The binder covered a largely nonpolar surface of its target, a DNA-binding helix-turn-helix protein from Eubacteriales. The patch spanned two helical stretches and the loop between them, with a few charged side chains around it. All structures and outcomes here were predicted computationally, and none was tested by experiment.

Target sequence: MFSVELKKLRTEYGLTQAELARRLGISASAVGMYEQGRREPDSELLARLARMFHVSTDVLLGIREEPQAQQEVNTVIDRFTNILKNQQGLMFNGAPLSEADREKIVNAIRVAAAIAIPEEGENDESKD

Starting binder sequence: SRIEELRRQAENLRQLIEDFEAIIPALRKRLRRVEDTDPEMAEKIRKAIAENEEILEDLIENLRRVEEELREEEAQ

Computed backbone of the complex, before any changes:
Amino acid sequence: MFSVELKKLRTEYGLTQAELARRLGISASAVGMYEQGRREPDSELLARLARMFHVSTDVLLGIREEPQAQQEVNTVIDRFTNILKNQQGLMFNGAPLSEADREKIVNAIRVAAAIAIPEEGENDESKD
Amino acid sequence: SRIEELRRQAENLRQLIEDFEAIIPALRKRLRRVEDTDPEMAEKIRKAIAENEEILEDLIENLRRVEEELREEEAQ
Repeated sequence: MFSVELKKLRTEYGLTQAELARRLGISASAVGMYEQGRREPDSELLARLARMFHVSTDVLLGIREEPQAQQEVNTVIDRFTNILKNQQGLMFNGAPLSEADREKIVNAIRVAAAIAIPEEGENDESKD
Repeated sequence: SRIEELRRQAENLRQLIEDFEAIIPALRKRLRRVEDTDPEMAEKIRKAIAENEEILEDLIENLRRVEEELREEEAQ
């Protein structure tokens, strides 16, 4: 539920309701109403909170828990692709970057990401 | 300019290094959880760690090369 997740994240960040309200440009009473489940967030508020707390909107809505690593991996893959395409003089294993090396490097980070992020139905903390 | 280009290249490499530094510990955490119960997954994770550590070392070396070239251009 959004109310539960909002309070959890605010508390983890060490923010009072008033401090969160100031960052969002809303009243402290409005934050209180969101945390009590008396007000539902619109899509703009969800997007701002997602950026502020570095989580997805689905995590905020309590639909699923997205590991922070998945967001980081998508960003890393995009950065790798852009840099490998545009930056000259890159050396890997002491040699100039080849086309085959580029593909292997991108695949290595994709495989690492798939391993680091639990699949649907896996829960490495709640089982114990 | 060439100096501005080199600064941009260095910043991009620093960001990638930070991203890899975050992923490798996540792989080690997963390895600890499975190494006694799933030997096939454990070996897959060890291989992924080794490959990503090699990539990280190469990124660090590329950054050193860019920073050295940047220092040479600035010392003109």

The design was a 76-residue minibinder. Its helix 1 ran from target Q87 past R79 and F80 to I115 and A116, and its helix 2 came back past target I105 to the loop at L90 to N93. Each mutant was made from, and compared with, the best design so far. All changes were in the binder.

## Mutant 1: I45M, I55V, N62Q

On helix 2, I45 had rested on target I115 and I55 on target I105, while N62 had touched target L90 and hydrogen-bonded to the backbone of M91. Predicted affinity was compromised, and the starting design was retained. The mutant could not be placed reliably on the target, so no particular contact could be blamed.

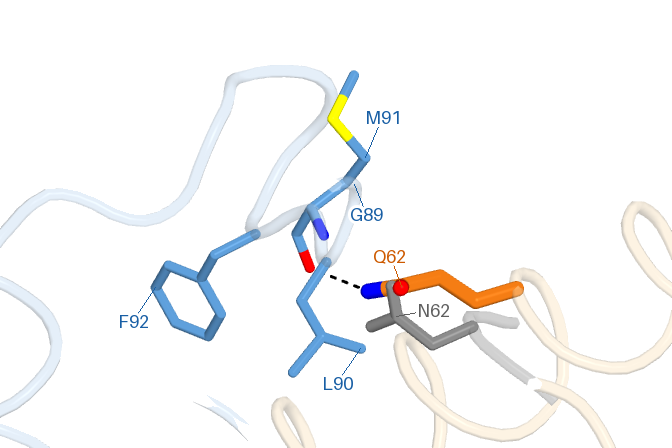
N62Q is shown near target L90, M91 and F92, with the old side chain gray, the new one orange and the target's residues blue. The close-ups each come from a single predicted structure, whose polar contacts are dashed; some don't hold up in repeat predictions, and the text doesn't count them.

## Mutant 2: R30H, D58H, R65Q

R30, on helix 1, had formed a hydrogen bond to the backbone of target I115 and a salt bridge with target E122. On helix 2, D58 had met target F92 and the backbone of N93, and R65 had lain against target M91. The prediction pointed to a loss of affinity. No dependable pose emerged, leaving lost polar contacts as only a possible cause.

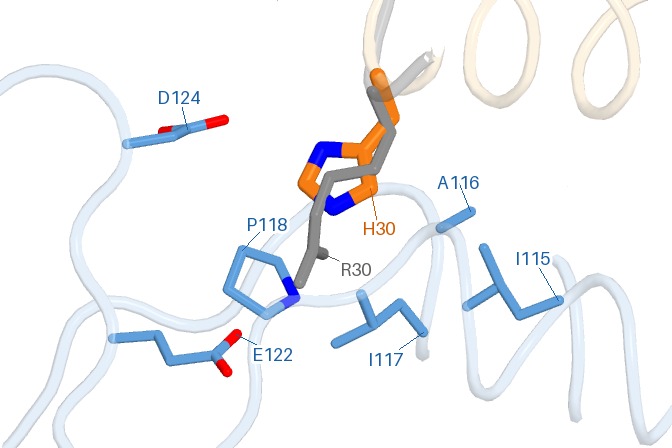
R30H is laid onto the earlier pose beside target I115 and E122.

## Mutant 3: L27P, I45V, N52D

L27, on helix 1, had nestled among target A112, I115 and A116. On helix 2, I45 had touched target I115, and N52 had grazed target A108, I109 and A112. Predicted binding stayed about level, and the changes were not kept.

P27 reached only target A116, V45 still met target I115, and D52 remained marginal. Binder F20 lost target F80. Proline usually strains a helix, but new contacts from binder R30 to target I117 and P118, and from binder M41 to target I115, may have compensated.

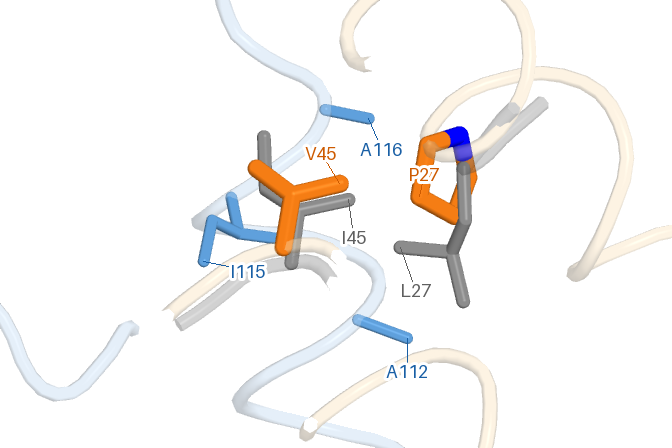
L27P and I45V appear with target A112, I115 and A116, the old binder laid onto the new pose.

## Mutant 4: I23Y, R30H, L59K

On helix 1, I23 had just reached target A112, and R30 had bonded to target I115 and E122. L59, on helix 2, had sat against target F80 and F92. Modelled affinity was weakened, and the starting design stood. The binder's position was uncertain, although a charged lysine facing two phenylalanines was a plausible liability.

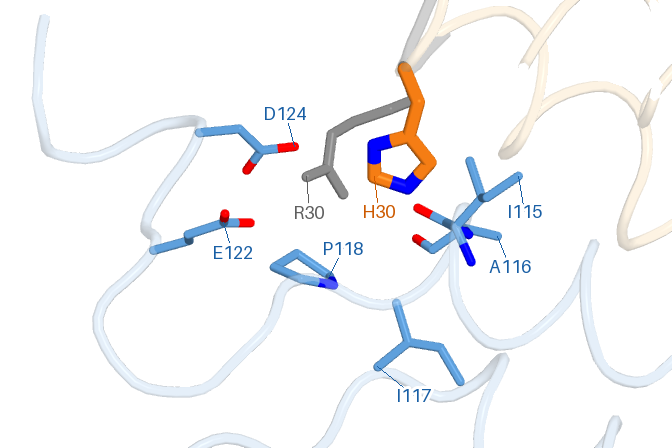
R30H is superimposed on the earlier pose near target I115, P118 and E122.

## Mutant 5: A22Y

A22, on helix 1, had made no lasting contact with the target. The prediction signalled a gain in affinity, and this became the best design so far.

The tyrosine itself only brushed target E72. Elsewhere, binder D19 gained contact with target F80, and hydrogen bonds appeared from binder N12 to target Q87 and from binder N52 to the backbone of target A108. The benefit may therefore have been indirect, through better seating of the helices.

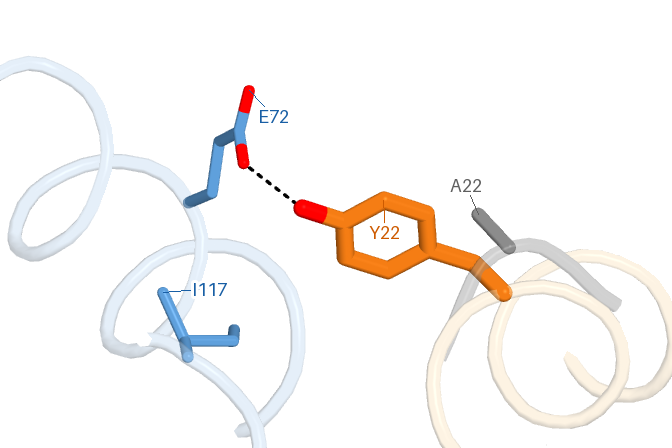
A22Y is shown with target E72 and I117.

## Mutant 6: Q9R

Q9, early in helix 1, had leaned on target Q87. Computed binding held roughly steady, so glutamine stayed. R9 touched target Q87 and Q88 and made a backbone hydrogen bond with Q87, but such contacts at the rim probably gained little over contact with water.

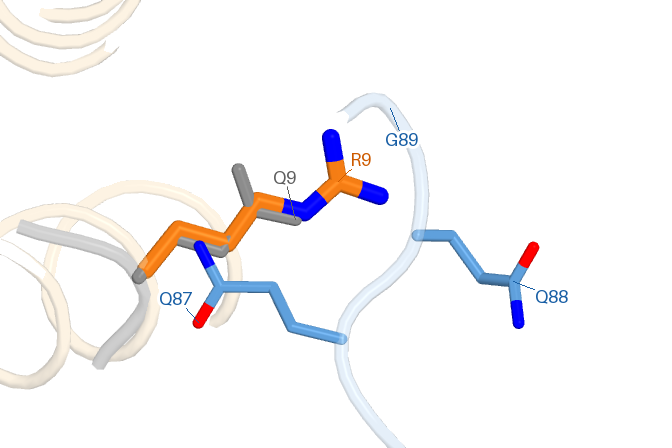
Q9R is shown beside target Q87, Q88 and G89.

## Mutant 7: Y22N, L27K, A48M

On helix 1, Y22 had brushed target E72, and L27 had covered target A112, I115 and A116. A48, on helix 2, had lightly touched target I115. Predicted affinity was severely compromised, and the mutant was dropped. No trustworthy pose was found. A lysine on that nonpolar patch was a likely contributor, but its effect was not isolated.

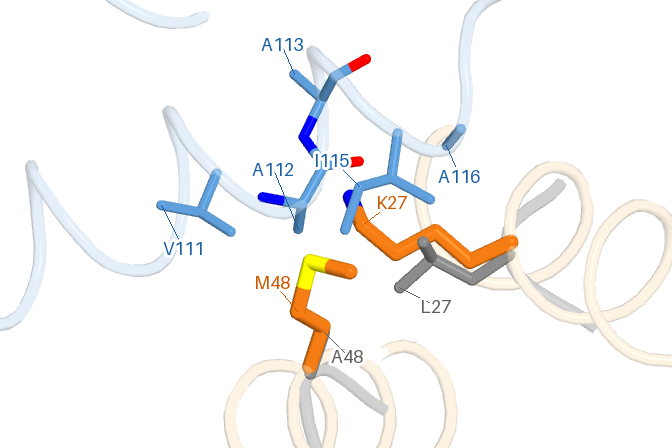
L27K and A48M are laid onto the earlier pose near target A112, I115 and A116.

## Mutant 8: L13F, L16F, N62L

On helix 1, L13 had skimmed target Q87 and L90, and L16 had fitted against target R79, F80 and I83. N62, on helix 2, had met target L90 and bonded to the backbone of M91. The prediction indicated a large loss of affinity, and none of the changes was kept. Without a reliable pose the cause stayed open: the rings may have crowded the interface, and leucine's side chain could not hydrogen-bond.

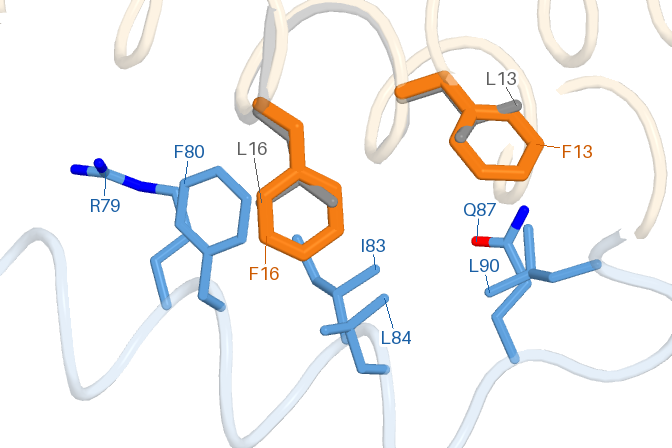
L16F and L13F are laid onto the earlier pose among target F80, I83, Q87 and L90.

## Mutant 9: D19L, Y22N, N52I

On helix 1, D19 had touched target V76 and F80 and formed a salt bridge with R79, while Y22 had grazed target E72. N52, on helix 2, had bonded to the backbone of target A108. Predicted binding went down, so the A22Y design stood.

L19 kept only target V76, N22 had no stable partner, and I52 scarcely reached target A108. Losing both the salt bridge and the backbone bond probably outweighed a new hydrogen bond from binder Q15 to target R79.

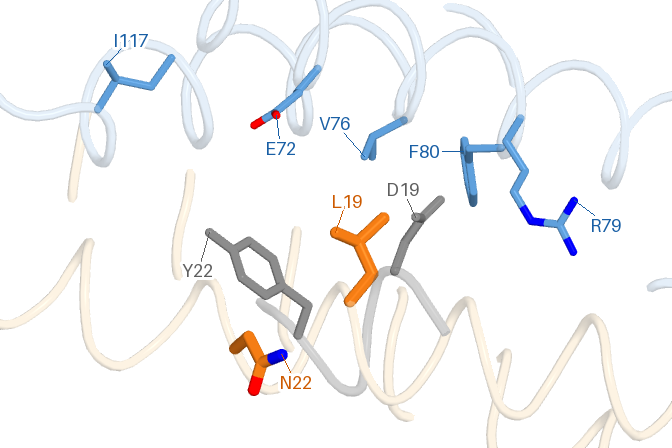
D19L and Y22N are shown with target E72, V76, R79 and F80.

## Mutant 10: N12A, F20V, I45L

On helix 1, N12 had touched target I83 and hydrogen-bonded to Q87, and F20 had pressed on target F80 and I109. I45, on helix 2, had met target I115. Modelled affinity was improved, and all three changes were carried forward.

A12 now lay against target Q87, V20 against F80 and L45 against I115. The binder shifted, bringing its Q9, L13 and Q15 onto target G89, L90 and I83 respectively, though its N52 lost the bond to target A108. Smaller side chains may have let helix 1 settle more snugly, but no single change could be credited.

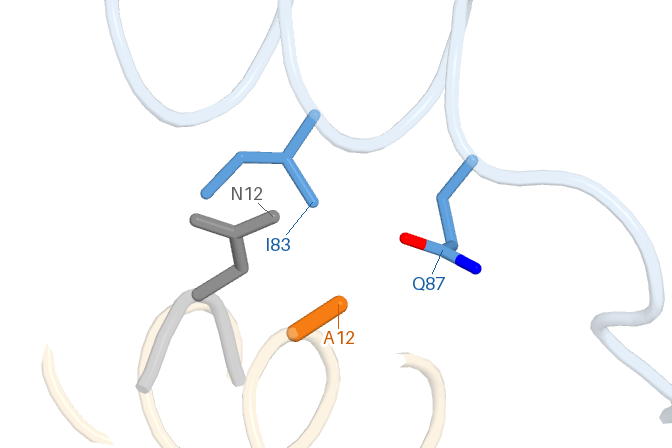
N12A is shown with target I83 and Q87.

## Mutant 11: L27E

L27, on helix 1, had occupied the patch formed by target A112, I115 and A116. The prediction flagged a steep loss of affinity, and leucine was retained.

E27 held only target A112. Binder I23 also lost target V73 and I109, and binder R30 lost a hydrogen bond to the backbone of target I117. This single change suggested that the patch tolerated charge poorly, offering a carboxylate nothing in exchange for its water. That fitted the earlier mutants containing lysine and uncharged proline here.

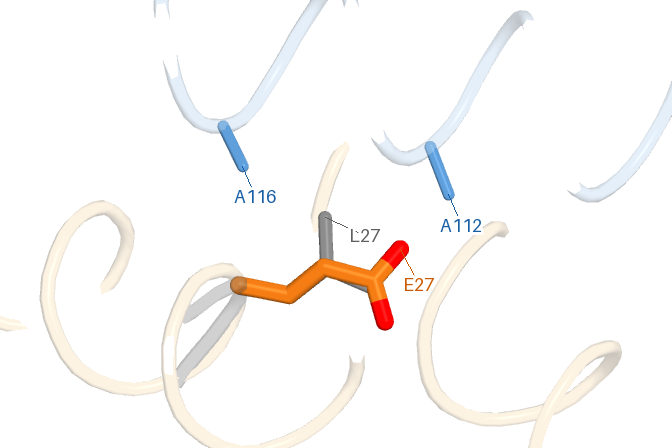
L27E appears with target A112 and A116, the old binder laid onto the new pose.

## Mutant 12: D58E

In the best design so far, D58 on helix 2 had touched target F92 but no longer bonded to N93. Predicted binding went up, and the change was kept. E58 preserved the contact with target F92 and hydrogen-bonded to the backbone of N93, probably because its extra methylene supplied the reach.

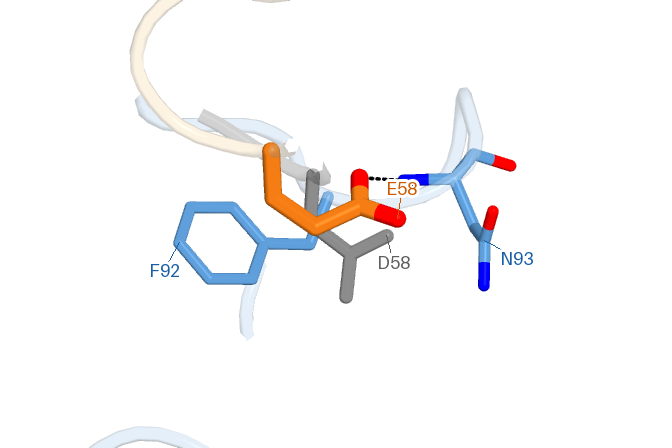
D58E is shown with target F92 and N93.

## Mutant 13: R8S

R8, on helix 1, had made only glancing contact with target Q87. Computed affinity was essentially unaltered, and arginine stayed. Serine hydrogen-bonded to target Q87, but as with Q9R, an added bond at this edge seemed to be worth little.

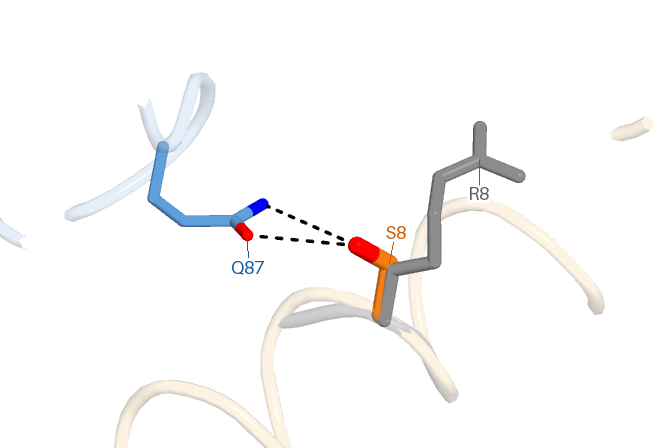
R8S appears beside target Q87, the old binder laid onto the new pose.

## Mutant 14: E18Q, A48E, E51D

E18, on helix 1, had no regular partner on the target. On helix 2, A48 had sat against target A112, and E51 had grazed target A108. The prediction pointed to weaker affinity, and the mutant was set aside.

E48 met target I115 instead, while Q18 and D51 made no lasting contact. Binder L16 gained target L84, but binder Q9 and L13 lost target G89 and L90, and binder R30 lost its salt bridge. A larger, charged residue at 48 may have disturbed the close approach of the helices.

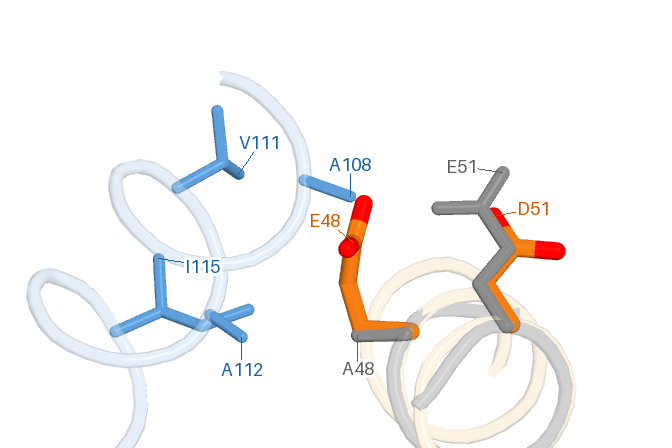
A48E and E51D appear with target A108, A112 and I115, the old binder laid onto the new pose.

## Mutant 15: I23L

I23, on helix 1, had lain among target V76, I109, A112 and A113. Predicted binding stayed about the same, so isoleucine remained. Leucine kept all of these but A112, suggesting that either nonpolar shape could serve.

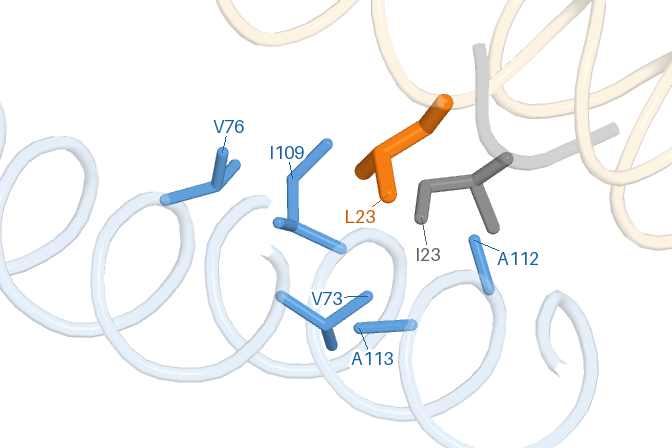
I23L is shown among target V76, I109, A112 and A113.

## Mutant 16: E51D, N52G, E58L

On helix 2, E51 had lightly touched target A108, and N52 had skimmed target A108, I109 and A112. E58 had met target F92 and bonded to the backbone of N93. Modelled affinity was reduced, and the changes were discarded.

D51 and G52 made no stable contact. L58 lay against target F92 and L97 without the hydrogen bond, and contacts early in helix 1 rearranged. The missing bond and glycine's tendency to loosen a helix were both plausible causes.

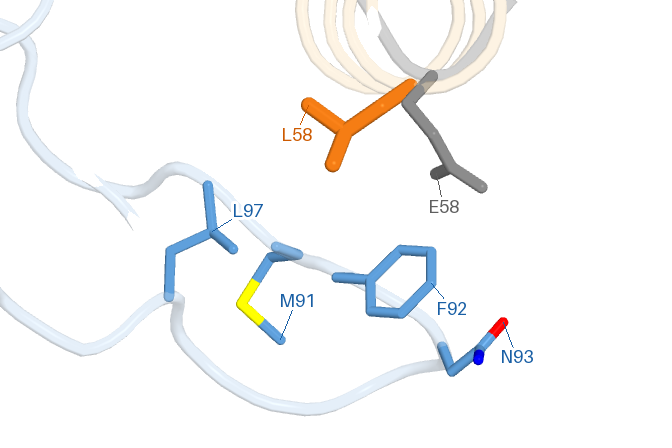
E58L is shown with target F92, N93 and L97.

## Mutant 17: E18Q

E18, on helix 1, had made no persistent contact with the target. The prediction suggested no real effect on affinity, and glutamate stayed. Glutamine found no steady partner either, implying that the loss in mutant 14 came from A48E, E51D or both.

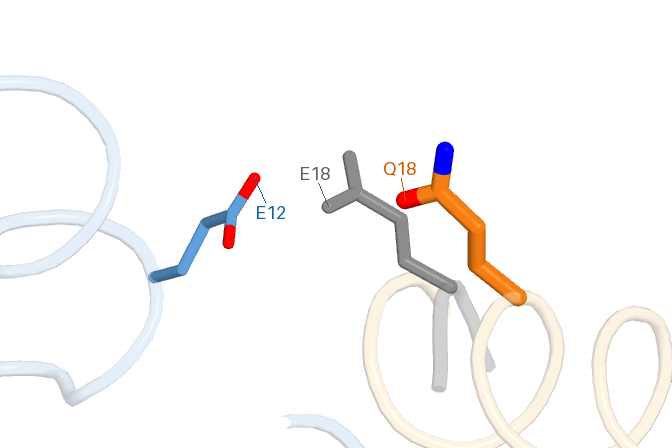
E18Q is shown with target E12.

## Mutant 18: L45A, E58N, L59F

On helix 2, L45 had rested on target I115. E58 and L59 had both touched target F92, with E58 also bonding to the backbone of target N93. Predicted affinity was improved, and this became the best design so far.

A45 hardly reached target I115. N58 kept the glutamate's contacts, lay against target N93 and added a hydrogen bond to it, while F59 reached target F80 and L84. Binder L16 also gained target L84, though binder R30 lost its salt bridge. Fuller nonpolar packing and a closer polar fit to the loop may both have helped, but their shares could not be separated.

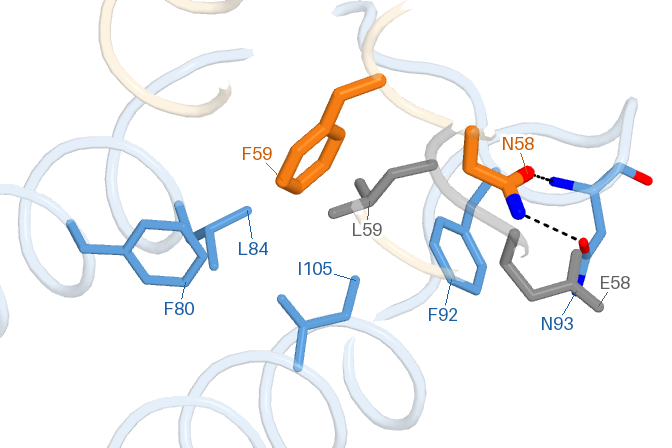
E58N and L59F are shown with target F80, L84, F92 and N93.

## Mutant 19: E51K, I55L, N58Q

On helix 2, E51 had lain against target A108 and I55 against target F92 and I105. N58 had touched target F92 and hydrogen-bonded to N93. The prediction indicated little difference in affinity, and the changes were not adopted.

K51 and L55 kept the same partners, and Q58 kept the hydrogen bonds. The changes at 55 and 58 probably preserved the chemistry that mattered, and the contact at 51 seemed not to depend on the sign of the charge.

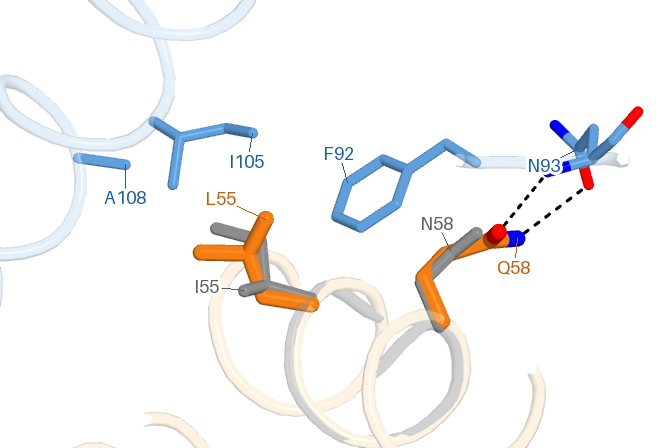
N58Q and I55L appear with target F92, N93 and I105, the old binder laid onto the new pose.

## What the target wanted

The best design overall was mutant 18, which had a confidently modelled interface and was predicted to bind far better than the start. It differed from the start by N12A, F20V, A22Y, I45A, D58N and L59F.

Final binder sequence: SRIEELRRQAEALRQLIEDVEYIIPALRKRLRRVEDTDPEMAEKARKAIAENEEILENFIENLRRVEEELREEEAQ

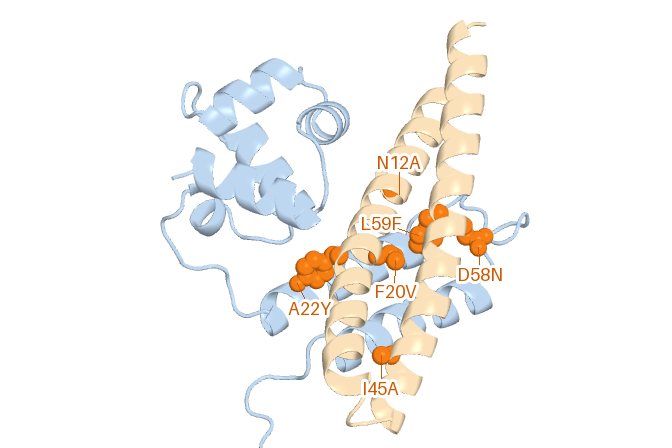
The final complex is shown with the target pale blue, the binder pale orange and the side chains that differ from the start as orange spheres.

The predictions favored a nonpolar core, with binder L16, V20 and F59 around target F80, isoleucine or leucine at 23 against target I109, and I55 against target F92 and I105. Binder L27 covered target A112, I115 and A116, with the small A48 alongside. Tyrosine was favored over alanine at 22, where it ended up against target V73 and V76 and hydrogen-bonded to E72. Smaller residues at binder 12, 20 and 45 appeared in improved designs, though only together with other changes.

Around that core, the favored designs matched polar groups to specific partners: binder D19 to target R79, N52 to the backbone of target A108, and N62 to the backbone of target M91. At 58, glutamate, asparagine or glutamine could hydrogen-bond to target N93. Extra bonds from binder 8 and 9 brought no clear predicted gain.

The predictions argued most clearly against charge at binder 27. Less certainly, because those changes came in groups, they also disfavored large residues at 48, aromatic rings at 13 and 16, lysine at 59, and stripping the polar groups from 19, 52, 58 and 62.